The binder covered a largely helical surface of the UPF0342 protein F8154_03390 from Eubacteriales, along with a loop near its C terminus. Phenylalanines and methionines on this surface formed nonpolar patches among charged and polar side chains.

Target sequence: MNPYDYAHQLARALKNSEEYKNYKQLEEKINGNPEIKNTMNDFRRRQFEVQSAQMMGKTVEEEKITKLQELHNILMKDRIISEFMESEFRLTQMMSDIYKILGEALELDFSFGQD

Starting design, an 81-residue minibinder: MVEELAEAVRRKDPEAVELAEKHLRLKAEAREGAEEEFRRYFSKPLGEQPPSVFLYAGLSFEDSMELIALAPIVKRYRRSQ

Modelled complex:
């Protein structure tokens, strides 16, 4: 069996996995509520900006922190958001593990955090 | 947002490489126990959250995959320094 046959088998296994099915189910719920989806996306963009600035030792304007806290407070009232973000994490971890398996076989290092 | 970072990393921008490395390290730190922390993510004030949780809460699945794909590039750059 050639590599492409195995790749198709892997793709089928991924689509049938609990991680992928759970992610898609929750994604559908989020997409069904555009206001929450837009608020979540706005929060994510701002959080990435603030976190990136802080990582590089830069000062962040208080207005940006306050807005981030406001969005966080709105989102914390809906547990579907937390469940969705967890499902994204789980799917990401599964894909990261697959990348690690392939990278180790091909001497391409996708791993971090073992320094 | 991660797409812009990834493009800068591919151009070997030193600041972008440093930032990508920091994000990748936080992602690795969150690997263990992250499921429990996600369950509690919205139960704590924002300033009391572990830094690694912010990475997961701040990145979609797609952005996370794009960030992970940078790991070999970042490691190669660091070896050349």

Each variant was compared with the best design so far, called the reference. All structures were computed, and outcomes came from comparing modelled interfaces rather than from measurement.

## Step 1: positions 60 and 75

The substitutions were S to A at position 60 and K to Q at position 75. Loop residue S60 had grazed target R44 and E88. K75, in helix 5, had formed a salt bridge with target D109, a hydrogen bond to the S111 backbone and a contact with F112.

With both acquired, the complex was predicted to be far less stable, and the reference stood. No reliable binding pose emerged, so neither substitution could be singled out.

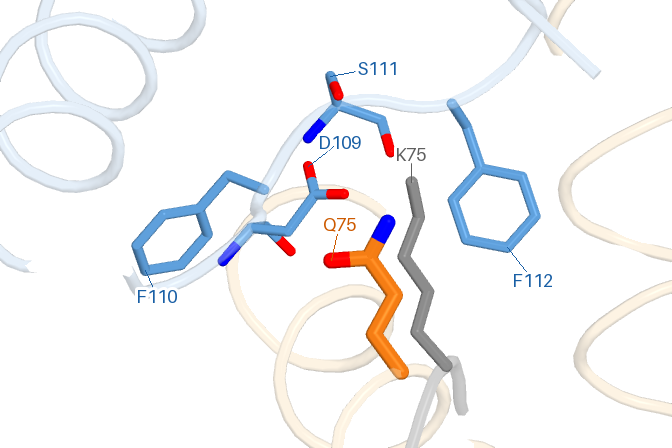
K to Q at position 75 beside target D109, S111 and F112, with the old side chain gray, the new one orange and target residues blue. These views use one predicted model apiece and draw its polar contacts as dashes; the discussion ignores those that don't recur across predictions.

## Step 2: positions 23, 31 and 56

This step combined H to F at position 23, R to M at position 31 and Y to A at position 56. In helix 2, H23 had touched target F48 and M55 and hydrogen-bonded to S52, while R31 had touched target Q93 and paired with D97. Y56, in helix 4, had brushed target F89.

Predicted engagement was severely impaired, and nothing was kept. The binder could not be placed with confidence, leaving the cause unresolved.

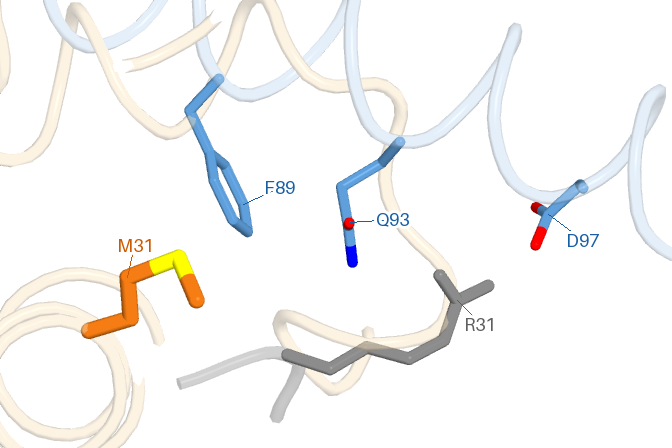
R to M at position 31 beside target F89, Q93 and D97.

## Step 3: positions 23 and 31

H to F at position 23 was paired with R to N at position 31, replacing the binder's partners for target S52 and D97.

The takeaway was that predicted binding held about steady, and the reference stayed. F23 lay against target F48, Q51, S52 and M55, and N31 hydrogen-bonded to target Q93. These contacts may have offset the lost hydrogen bond and salt bridge.

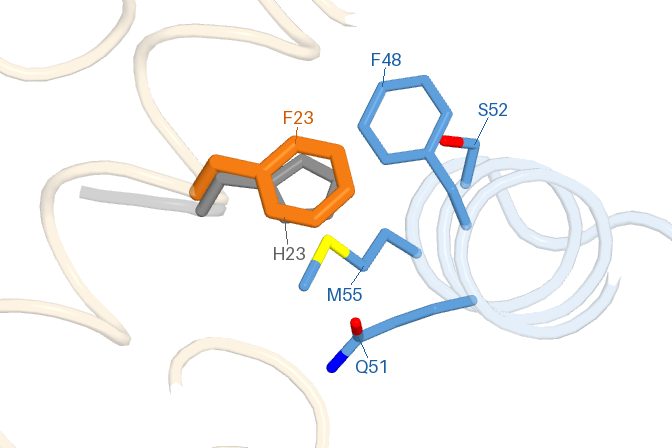
H to F at position 23 beside target F48, Q51, S52 and M55.

## Step 4: positions 58 and 61

The binder was altered by G to I at position 58 and F to Y at position 61. G58, in helix 4, had scarcely reached target R44 and Q47. F61, in helix 5, had nestled among target Y23, E88, L91, T92 and M95.

Its modelled grip was greatly loosened, and the pair was dropped. No dependable pose was found. Either a bulky isoleucine or a hydroxyl in a mostly nonpolar pocket could have been responsible.

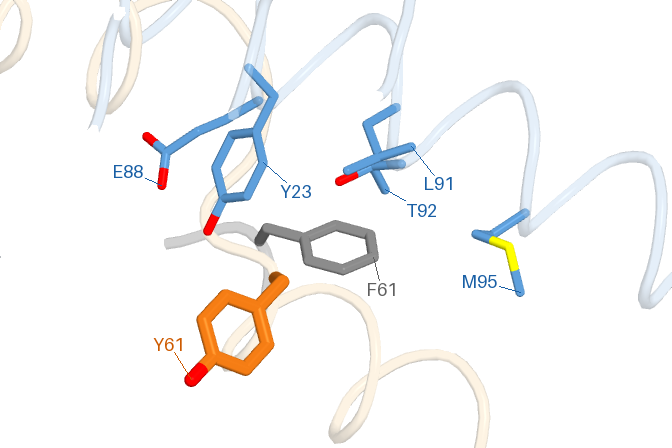
F to Y at position 61 beside target Y23, E88, L91, T92 and M95.

## Step 5: position 34

A to G at position 34 removed a methyl group from a loop residue that had rested on target F89.

Given this substitution, the binder was predicted to bind better and became the reference. G34 only grazed target F89, while binder K75 gained a hydrogen bond to target S111. Glycine's backbone freedom may have let the adjoining helices settle more favorably.

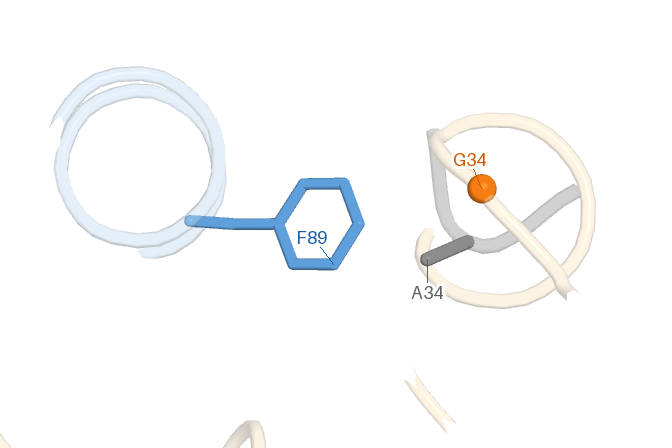
A to G at position 34 beside target F89.

## Step 6: positions 38 and 72

F to N at position 38 accompanied P to W at position 72. F38, in helix 3, had covered target M85, E86 and F89, and P72, in helix 5, had met target L108 and F110.

The resulting complex was computed to be much less stable, and the reference was unchanged. The pose was uncertain. Lost aromatic packing and crowding by tryptophan were both plausible causes.

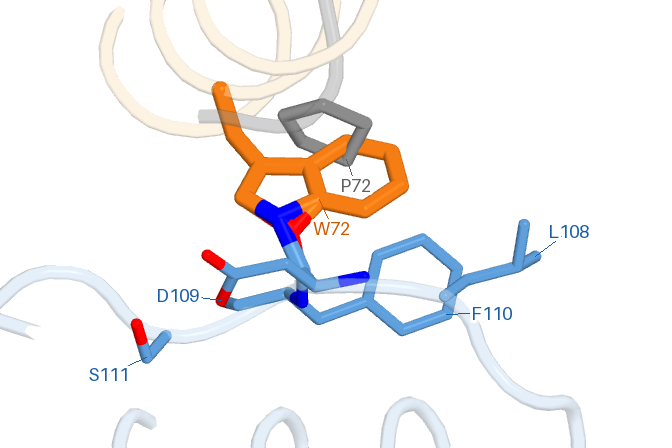
P to W at position 72 beside target L108, D109, F110 and S111.

## Step 7: position 21

E to R at position 21 reversed the charge of a helix 2 residue that had touched target F112.

Once the binder took on arginine, its expected engagement was sharply impaired, so E21 was retained. No trustworthy pose was available to explain this. One possibility was repulsion from the binder's own nearby K22 and R25.

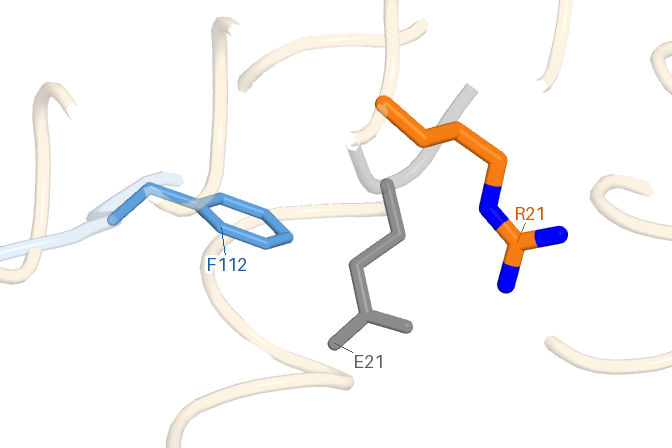
E to R at position 21 beside target F112.

## Step 8: positions 42 and 58

The substitutions were F to L at position 42 and G to A at position 58. F42, in helix 3, had contacted target M76 and M85, and G58 had skimmed target R44 and Q47.

Here predicted binding improved, and both entered the reference. L42 kept the two methionine contacts, reached target S82 and made a backbone hydrogen bond with target H72. A58 rested against target Q47. A closer fit at either site may have accounted for the gain.

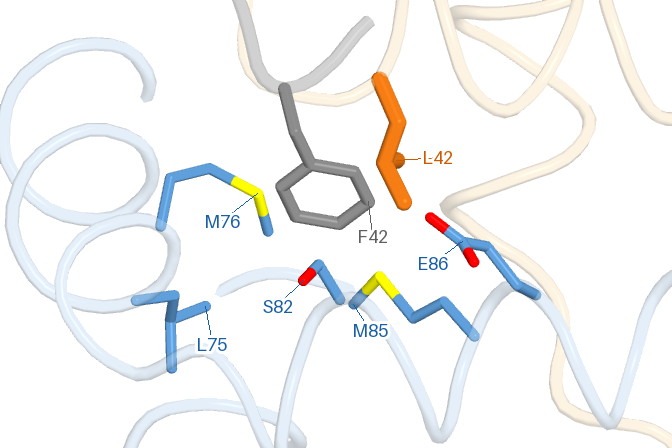
F to L at position 42 beside target M76, S82 and M85.

## Step 9: positions 18 and 22

Helix 2 was altered by E to L at position 18 and K to D at position 22. E18 had touched target M56, and K22 had touched target M55 and M56.

The binder's computed grip stayed much as it was, and neither was adopted. L18 made no lasting contact, D22 retained target M55, and binder H23 gained packing against target S52. Contact with target M56 from these positions therefore seemed dispensable.

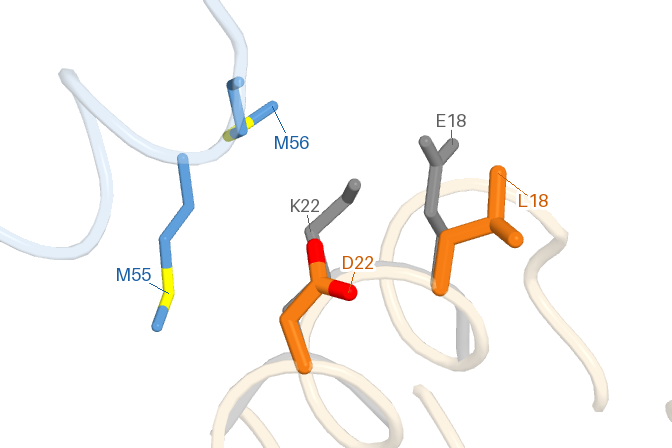
K to D at position 22 and E to L at position 18 beside target M55 and M56.

## Step 10: positions 1 and 18

M to R at position 1 came with E to S at position 18. The terminal M1 had lain against target R44, R45 and F48, and E18 against target M56.

With this pair, the binder was expected to bind worse, and the reference stood. R1 kept only target F48, and S18 had no steady partner. Because position 18 had lost its contact without net cost in step 9, the likelier cause was a positive charge placed near two target arginines.

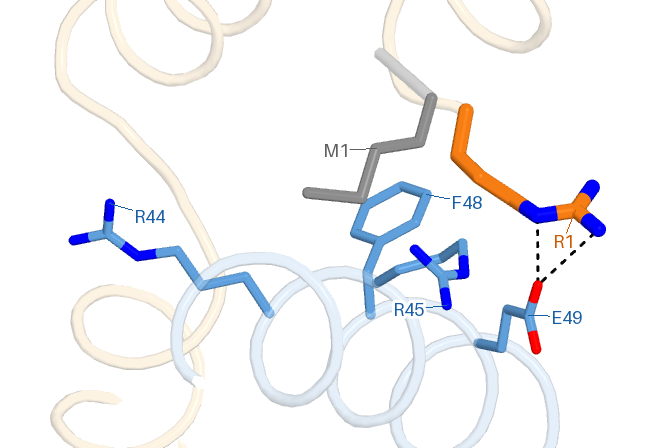
M to R at position 1 beside target R44, R45, F48 and E49.

## Step 11: positions 31 and 54

This step joined R to M at position 31 with F to R at position 54. R31 had contacted target Q93 and D97 but sat near the like-charged K100. F54, in helix 4, had touched target Q47, Q51 and L68.

The complex was predicted to be more stable, and the variant became the reference. M31 met target T92 and S96, R54 kept only target Q47, and binder L46 reached target F43. Relief of repulsion and new packing may have helped, although neither substitution was isolated. With M31 tolerated here and F23 in step 3, suspicion for step 2 fell on the loss of binder Y56.

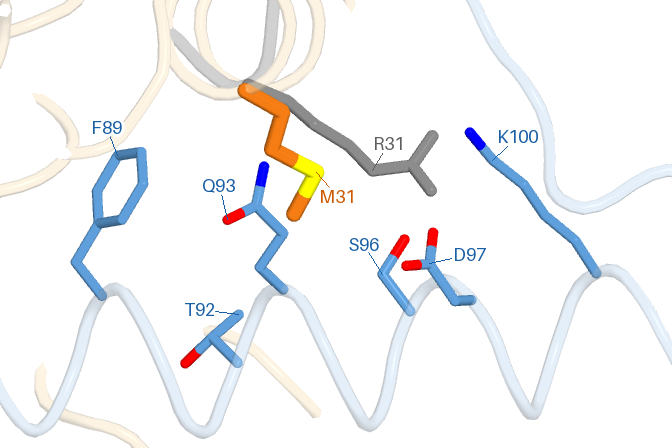
R to M at position 31 beside target T92, Q93, S96, D97 and K100.

## Step 12: positions 27, 31 and 54

The binder took on K to H at position 27, M to S at position 31 and R to Q at position 54. K27, in helix 2, had grazed target T92. M31 had contacted target T92, Q93 and S96, and R54 had met target Q47.

Modelled engagement was enhanced, and all three were carried forward. S31 added a hydrogen bond to target Q93 alongside the existing backbone one, and binder K22 bonded to the target M55 backbone. H27 and Q54 made only glancing contacts. The new hydrogen bonds were a plausible reason, but credit could not be divided.

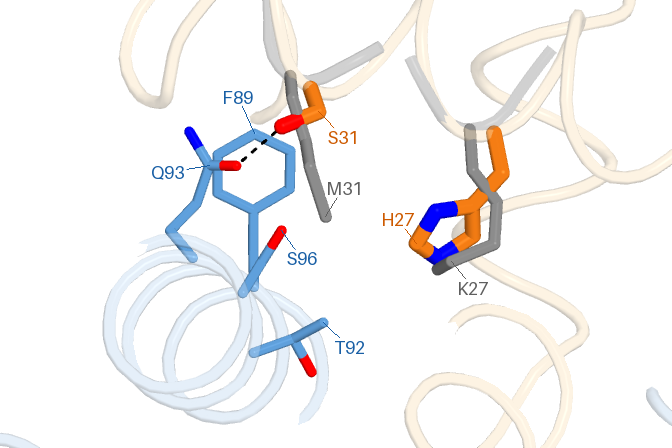
M to S at position 31 and K to H at position 27 beside target F89, T92, Q93 and S96.

## Step 13: positions 35 and 55

E to V at position 35 was combined with L to A at position 55. E35, in helix 3, had touched target F89 and formed a salt bridge with R90. L55, in helix 4, had made a backbone hydrogen bond with target Q51.

On balance, predicted binding held steady, and the reference remained. V35 lay against target E86, F89 and R90, perhaps compensating for the salt bridge, while A55 preserved the backbone bond.

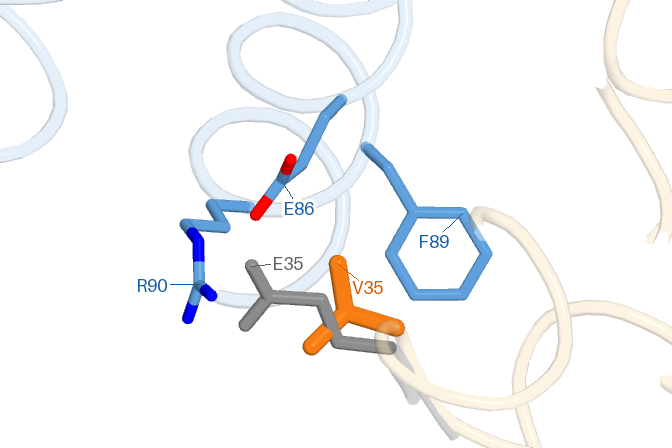
E to V at position 35 beside target E86, F89 and R90.

## Step 14: position 55

The binder was altered by L to P at position 55, the site of that backbone bond with target Q51.

Its predicted grip was drastically loosened, and L55 stayed. The bond persisted, but binder H23, L42 and L46 lost packing against target S52, S82 and F43, respectively. Since alanine had been tolerated, proline probably distorted helix 4 and shifted the pose.

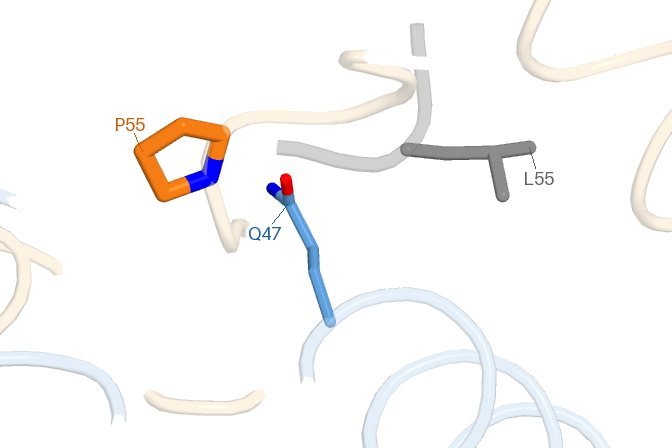
L to P at position 55 beside target Q47.

## Step 15: position 65

M to L at position 65 changed a helix 5 residue that had leaned on target M95 and Y99.

Given leucine, the binder was expected to bind about as well, and the substitution was not kept. L65 held the same partners, while binder S64 and I68 reached target T92 and Y99, respectively. Either nonpolar side chain apparently suited this patch.

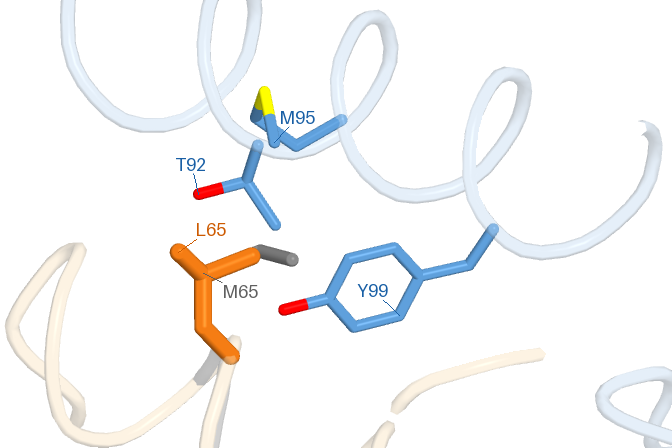
M to L at position 65 beside target T92, M95 and Y99.

## Step 16: position 75

K to Y at position 75 replaced the lysine that had engaged target D109, S111 and F112.

The complex was modelled as roughly as stable as before, and K75 remained. Y75 lay against target F112, G113 and D115, possibly offsetting the lost salt bridge and reduced packing elsewhere on that loop. This suggested that losing the salt bridge did not by itself explain step 1.

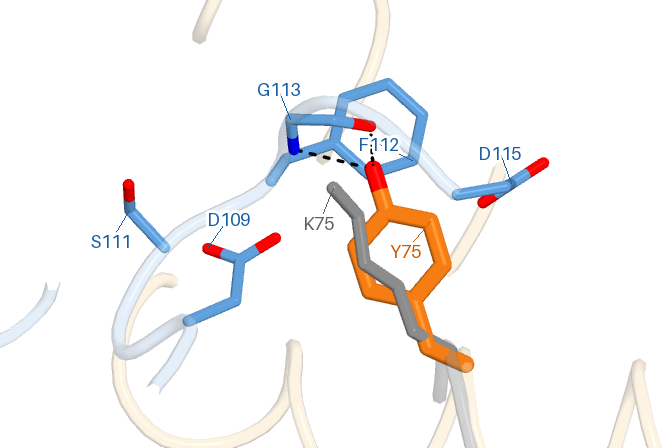
K to Y at position 75 beside target D109, S111, F112, G113 and D115.

## Final design and target preferences

The best design was the step 12 variant, predicted to bind far better than the start. It carried H27, S31, G34, L42, Q54 and A58.

Final sequence: MVEELAEAVRRKDPEAVELAEKHLRLHAEASEGGEEEFRRYLSKPLGEQPPSVQLYAALSFEDSMELIALAPIVKRYRRSQ

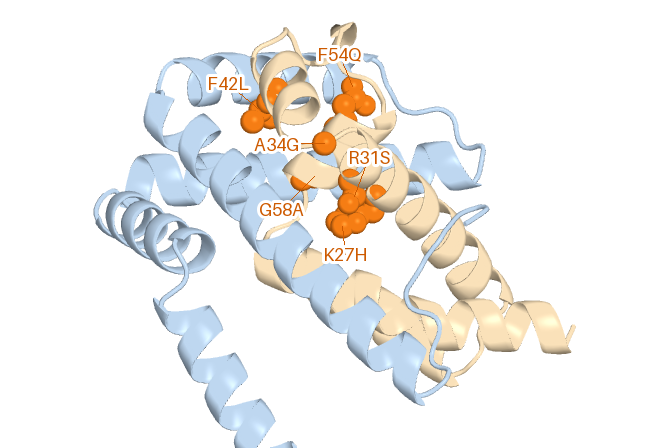
The final complex, with the target pale blue, the binder pale orange and side chains that differ from the start as orange spheres.

The predictions favored nonpolar coverage of the target's helices: binder M1 on target F48, L19 on target M55, F38 and L42 around target M85, Y56 on target F89, and F61 with methionine or leucine at position 65 around target M95. Binder helices 2 and 5 enclosed target F112, with E21 and P72 retained and either lysine or tyrosine at position 75. Glycine was preferred at binder position 34, and the favored combinations included a small hydrogen-bonding residue at 31 and alanine at 58.

Within the binder, the predictions argued most directly against arginine at 21 and proline at 55. Arginine at 1, asparagine at 38, alanine at 56 or 60, isoleucine at 58, tyrosine at 61, tryptophan at 72 and glutamine at 75 also warranted caution, although each was tested only alongside other substitutions.